The target was an interleukin-18-like protein from Galeomorphii, possibly a single domain of it.

Target sequence: MMTSNDSRRINGFEVDCFKKYDRKNCARIIRNIYGEILMAHSDGKTAPVPIFEDCTFPEAKTGNDSTSFDLVFYKKQLGKQTPHGIPMVFQIRVAGSDYHMYCTEEGSRKVVKFKEGIAPTNVAENMKNIIFYQQCFDGMYSKFESAWACGWFLCTEETNRLHIITLKKAEKNNDEMMAVSLDNVP

Starting minibinder sequence: MSLLEEMLETFEARLREAIEVARRIEEEGEEGPSPYGLLILREYLEMYMDWLRDDAEQIIAQIEREARRQ

All structures and outcomes described here were computational predictions, and none was measured in an experiment.

## Trial 1

In silico, E57P+Q58L sharply lowered predicted affinity. Both replacements lay in binder helix 2, where position 57 made no lasting contact in either form and L58 rested against target L78, as Q58 had. The binder moved, and its I59 lost touch with L78. Proline cannot donate a backbone hydrogen bond and may have distorted the helix.

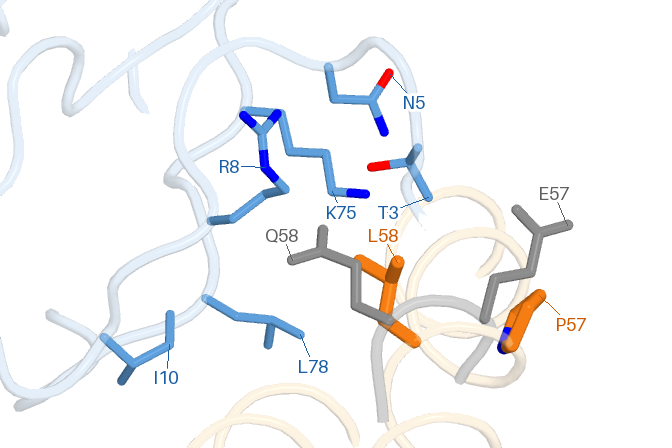
E57P+Q58L near target K75 and L78, with old side chains gray, new ones orange and target residues blue. The close-ups each come from a single predicted structure, whose polar contacts are dashed; the text counts only contacts that most of the models share.

## Trial 2

The T10Q+W51D variant was predicted to perform far worse than the parent sequence, and could not be placed reliably on the target. Binder T10, in helix 1, had contacted target L78 and hydrogen-bonded to the backbone of G79 and K80. W51, in helix 2, had covered target Y21, Y74, K75 and P87, a largely nonpolar surface probably ill suited to a small, charged aspartate.

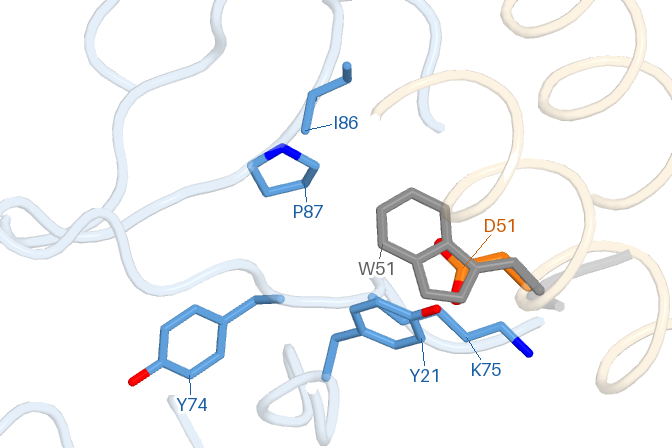
W51D, superimposed on the parent pose, beside target Y21, Y74, K75 and P87.

## Trial 3

The T10R+Y36F change seemed to hurt predicted binding severely, again leaving no dependable arrangement. A long, cationic arginine may have fitted poorly where threonine met the target's L78–K80 loop. However, binder Y36, which had lain against target D183 and N184, lost its hydroxyl at the same time.

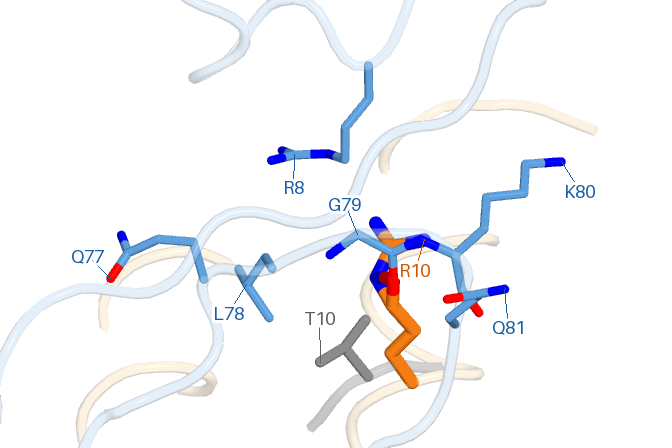
T10R beside target L78, G79 and K80.

## Trial 4

E17H+Y44Q raised modelled affinity and became the parent sequence. In helix 1, H17 leaned on target H84, whereas E17 had touched P83 and bonded to the G85 backbone. In helix 2, Q44 gave up the tyrosine's contact with target F73 but retained I86 and the hydrogen bond to Q134, suggesting that the ring was dispensable. Binder E6 also gained a salt bridge to target R8. Neither replacement could be credited alone.

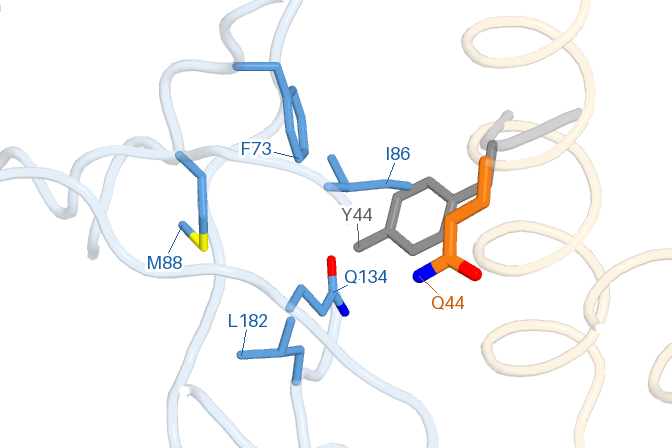
Y44Q among target F73, I86 and Q134.

## Trial 5

Against the target, M7Q+Q44E fared worse in the prediction than the parent sequence. Binder M7, in helix 1, had nestled against target I10 and L78, but the polar Q7 only grazed L78. E44 lost the hydrogen bond to target Q134 and most contact with I86, and the binder shifted. A charge beside the nonpolar I86 may have been costly.

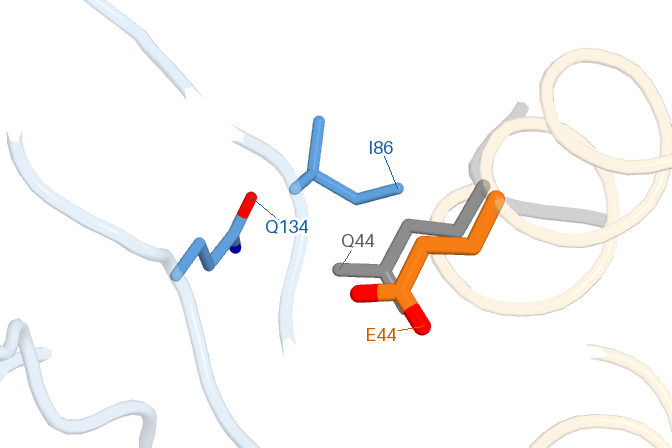
Q44E near target I86 and Q134.

## Trial 6

R24L+W51F appeared to help computed binding and was carried forward. In helix 1, L24 exchanged the arginine's hydrogen bonds to the backbone of target F137 and G139 for close contact with F137, while keeping C136. F51 lost target P87 but still met Y21, Y74, K75 and I86. Binder L41 and Q44 also reached target C136. Closer nonpolar packing plausibly explained the pair's gain.

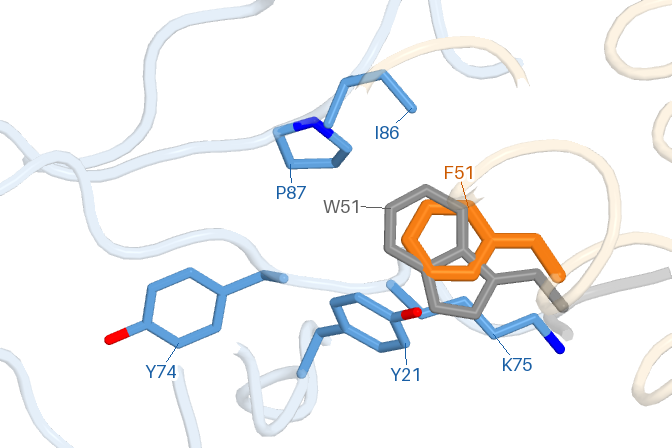
W51F among target Y21, Y74, K75, I86 and P87.

## Trial 7

In silico, E43K+Y48S greatly weakened predicted binding. Binder E43, in helix 2, had formed salt bridges with target R23 and R28, whereas K43 made no persistent contact and was probably repelled by those arginines. One turn further along, S48 scarcely reached target I86, which the tyrosine had covered. The binder settled in a different position.

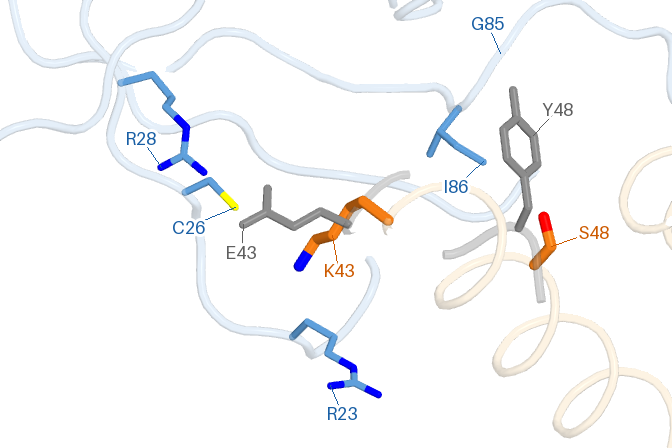
E43K+Y48S with target R23, R28 and I86.

## Trial 8

The R14Y+F51L variant was predicted to bind less well than the parent sequence. In helix 1, Y14 rested on target P83, removing the arginine's like-charge approach to K75 but also its hydrogen bond to the K76 backbone. L51 retained only target K75, suggesting that leucine could not cover the site as an aromatic ring did. Binder M7 and T10 slid away from target L78.

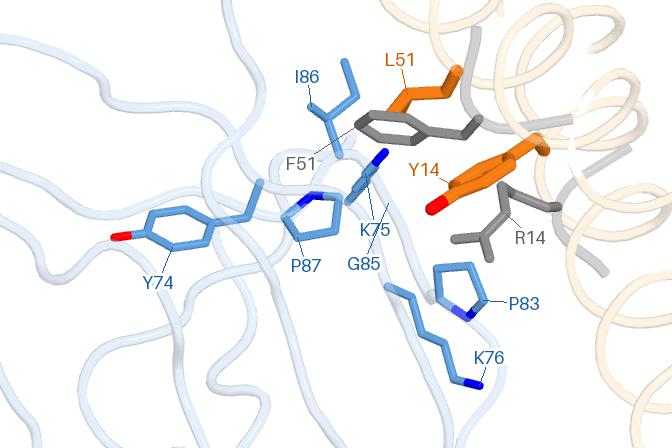
R14Y+F51L near target K75, K76, P83 and I86.

## Trial 9

The F51N+D55Y change seemed highly damaging to predicted binding, and no trustworthy complex emerged. Asparagine put a small polar group where the binder's ring had met target Y21, Y74, K75 and I86. Tyrosine removed the charge with which D55, in helix 2, had paired with K75. Either loss could have been responsible.

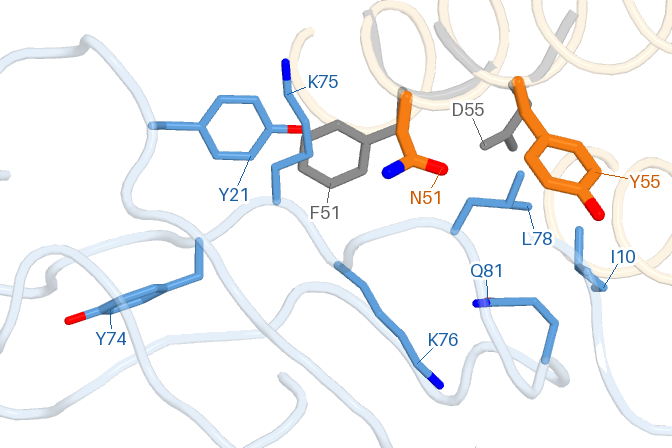
F51N+D55Y near target Y21, Y74, K75 and L78.

## Trial 10

Q44L+F51W reduced modelled affinity substantially. L44 touched target H84 and I86 but could not hydrogen-bond to Q134. W51 regained target P87 while losing Y74 and I86, and the binder was displaced. Because tryptophan had been accommodated in earlier designs, the lost polar bond was a plausible cause, although it was not isolated.

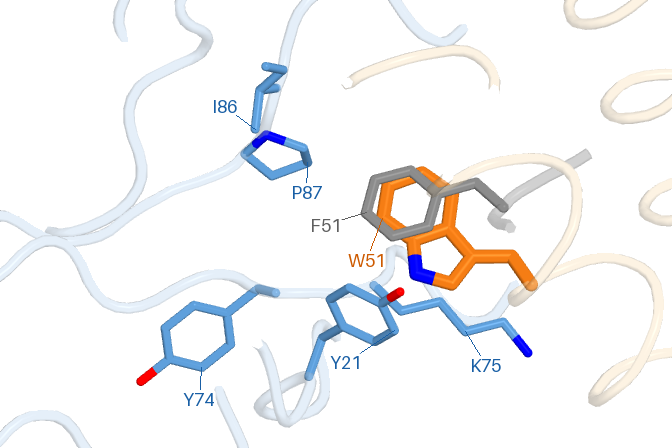
F51W among target Y21, Y74, K75, I86 and P87.

## Trial 11

Against the target, E46K+D55N performed far worse in the calculation than the parent sequence, with no credible binding mode. Binder E46, in helix 2, had only brushed target R23, but lysine brought a like charge to that spot. N55 preserved the aspartate's shape without the charge needed for its salt bridge to target K75. Both replacements probably made the binder less complementary to this basic surface.

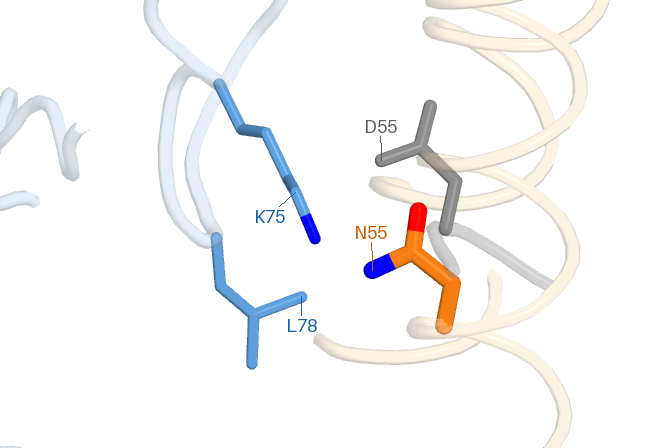
D55N beside target K75 and L78.

## Trial 12

L38A+F51K appeared to impair predicted binding badly, leaving the binder's placement uncertain. L38, in helix 2, had made no regular target contact, though shortening it might have loosened the binder's fold. K51 replaced the aromatic ring with a positive charge next to target K75, probably a poor substitute.

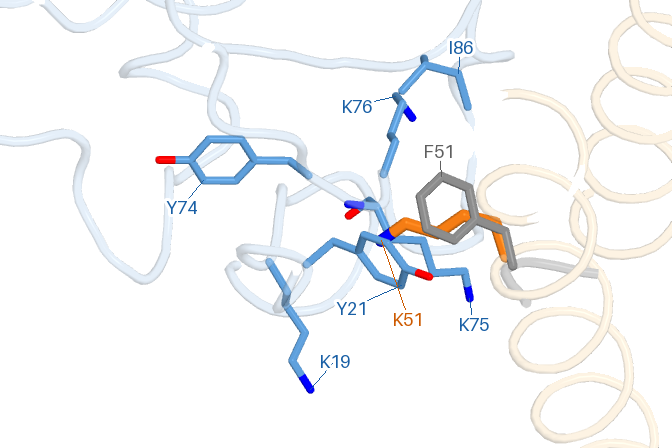
F51K, overlaid on the parent pose, near target Y21, Y74, K75 and I86.

## Trial 13

In silico, E28T+I40V left predicted affinity essentially unchanged, and the parent sequence was retained. In the binder's loop, T28 still touched target G139 but lost the glutamate's hydrogen bond to its backbone. In helix 2, V40 rested against target L182, which I40 had only skimmed. These small differences either mattered little or cancelled out.

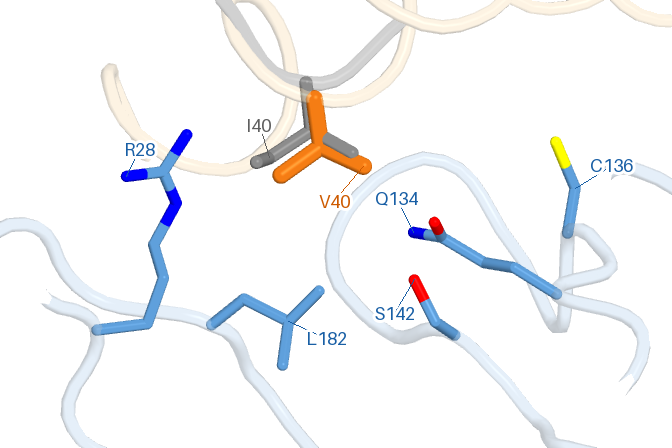
I40V near target R28, Q134, C136 and L182.

## Trial 14

The Y36Q+D54E variant was predicted to outperform the parent sequence and replaced it. Binder Y36 had simply leaned on target N184, whereas Q36 hydrogen-bonded to that residue and to the L182 backbone, and touched D183. An amide, able both to donate and to accept hydrogen bonds, seemed suited to this polar strand. E54, also in helix 2, preserved the aspartate's salt bridge and packing with target K75. The contacts pointed to Q36, but it was not tested alone.

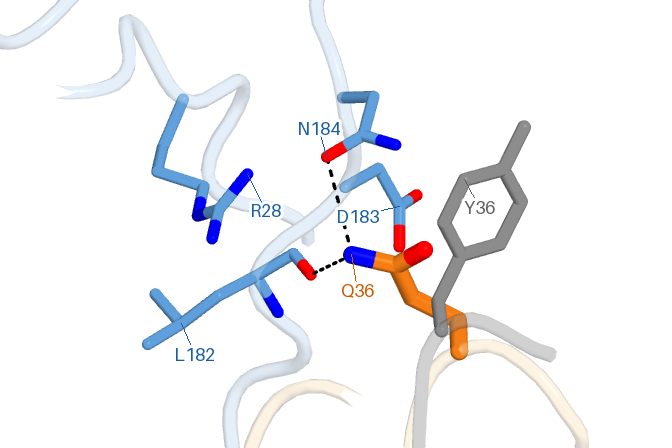
Y36Q beside target L182, D183 and N184.

## Trial 15

The D50N+D55A change seemed strongly detrimental to computed binding, and no reliable complex was obtained. Binder D50, in helix 2, had hydrogen-bonded to target Y21, which asparagine could in principle also do. Alanine could not maintain the salt bridge to target K75. Like the tyrosine and asparagine variants, this implicated the charge at position 55, though always alongside another replacement.

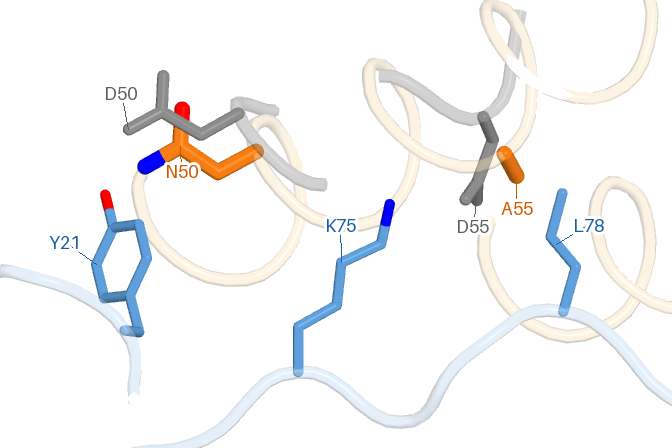
D50N+D55A, superimposed on the parent pose, with target Y21, K75 and L78.

## Trial 16

Q44L+Y48M markedly lowered modelled affinity. L44 lay against target F73 and I86 but again lost Q134, while M48 kept target I86 and lost G85. Binder T10, R14 and H17 also lost interactions with target P83. Tyrosine and glutamine at position 44 had both hydrogen-bonded to Q134, so nonpolar contact alone appeared insufficient there.

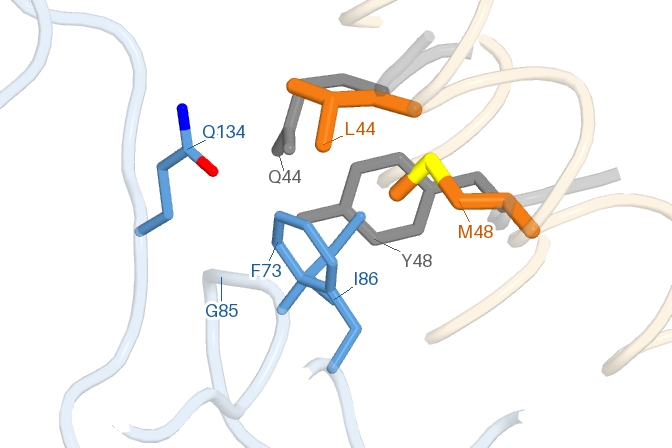
Q44L+Y48M among target F73, G85, I86 and Q134.

## Trial 17

Against the target, I40V+M47I was predicted to perform on par with the parent sequence and was not adopted. V40 kept target L182, and I47, in helix 2, matched the methionine's contacts with target Y21, R23, F73 and I86. Both sites apparently tolerated a similar hydrophobic side chain. Binder Q36 lost its hydrogen bonds without an evident penalty, which cautioned against crediting them alone for the earlier gain.

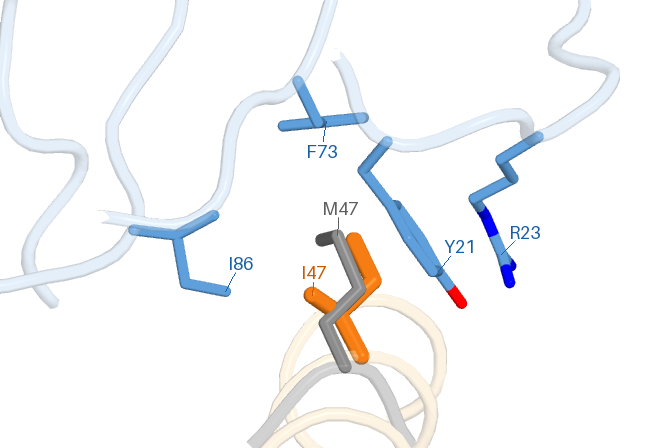
M47I among target Y21, R23, F73 and I86.

## Trial 18

The L3Q+A13P change seemed to do little to predicted binding and was not kept. In helix 1, L3 had only grazed target S7, and Q3 made no sustained contact. P13 retained the alanine's contact with target T82 and added P83, while binder R14 and H17 lost interactions with P83. The contacts did not explain why this helix tolerated proline.

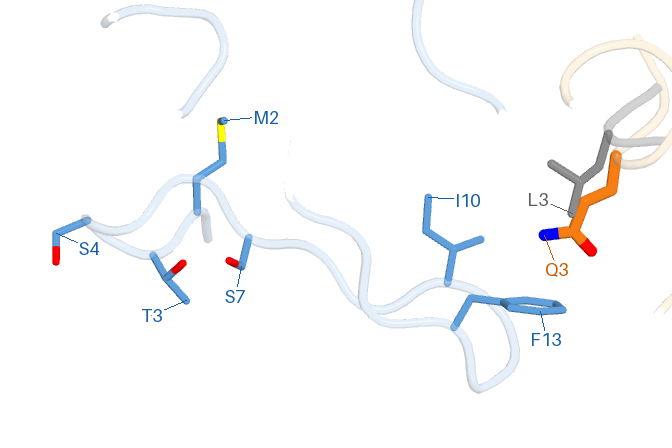
L3Q near target S4, S7 and I10.

## Final design and target preferences

The best design came from trial 14 and carried E17H+R24L+Y36Q+Y44Q+W51F+D54E. It was predicted to bind far better than the starting sequence, with a confidently modelled interface.

Final sequence: MSLLEEMLETFEARLRHAIEVARLIEEEGEEGPSPQGLLILREQLEMYMDFLREDAEQIIAQIEREARRQ

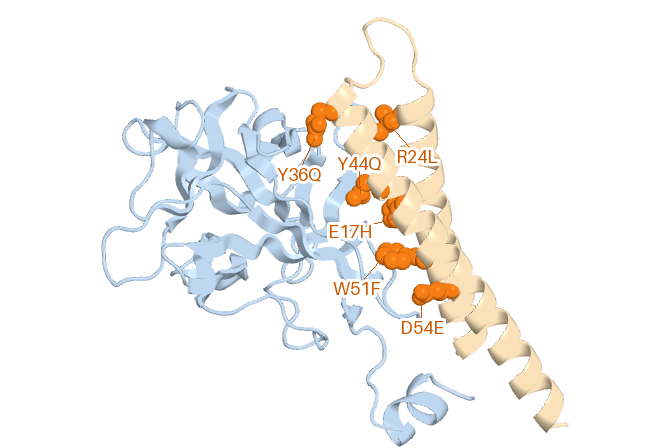
The final complex, with the target pale blue, the binder pale orange and side chains differing from the start as orange spheres.

Because replacements were made in pairs, preferences at single positions remained inferences. At the centre of the interface, the predictions favored an aromatic residue at binder position 51 against target Y21, K75 and I86, methionine or isoleucine at 47, and tyrosine at 48 over target G85 and I86. Position 44 suited a neutral hydrogen-bonding partner for target Q134. Around this centre, they favored acidic binder residues: E43 and E46 toward the target's R23/R28 patch, D50 toward Y21, and E54 and especially D55 toward K75.

At the edges, the favored design placed binder M7, T10, R14 and H17 along the target's K76–H84 stretch, L24 against C136, Q36 along L182–N184, and a branched hydrophobic residue at 40 against L182. The predictions argued against nonaromatic residues at binder position 51, leucine or glutamate at 44, lysine facing the target's basic residues, loss of the charge at 55, longer side chains at 10, and proline at 57.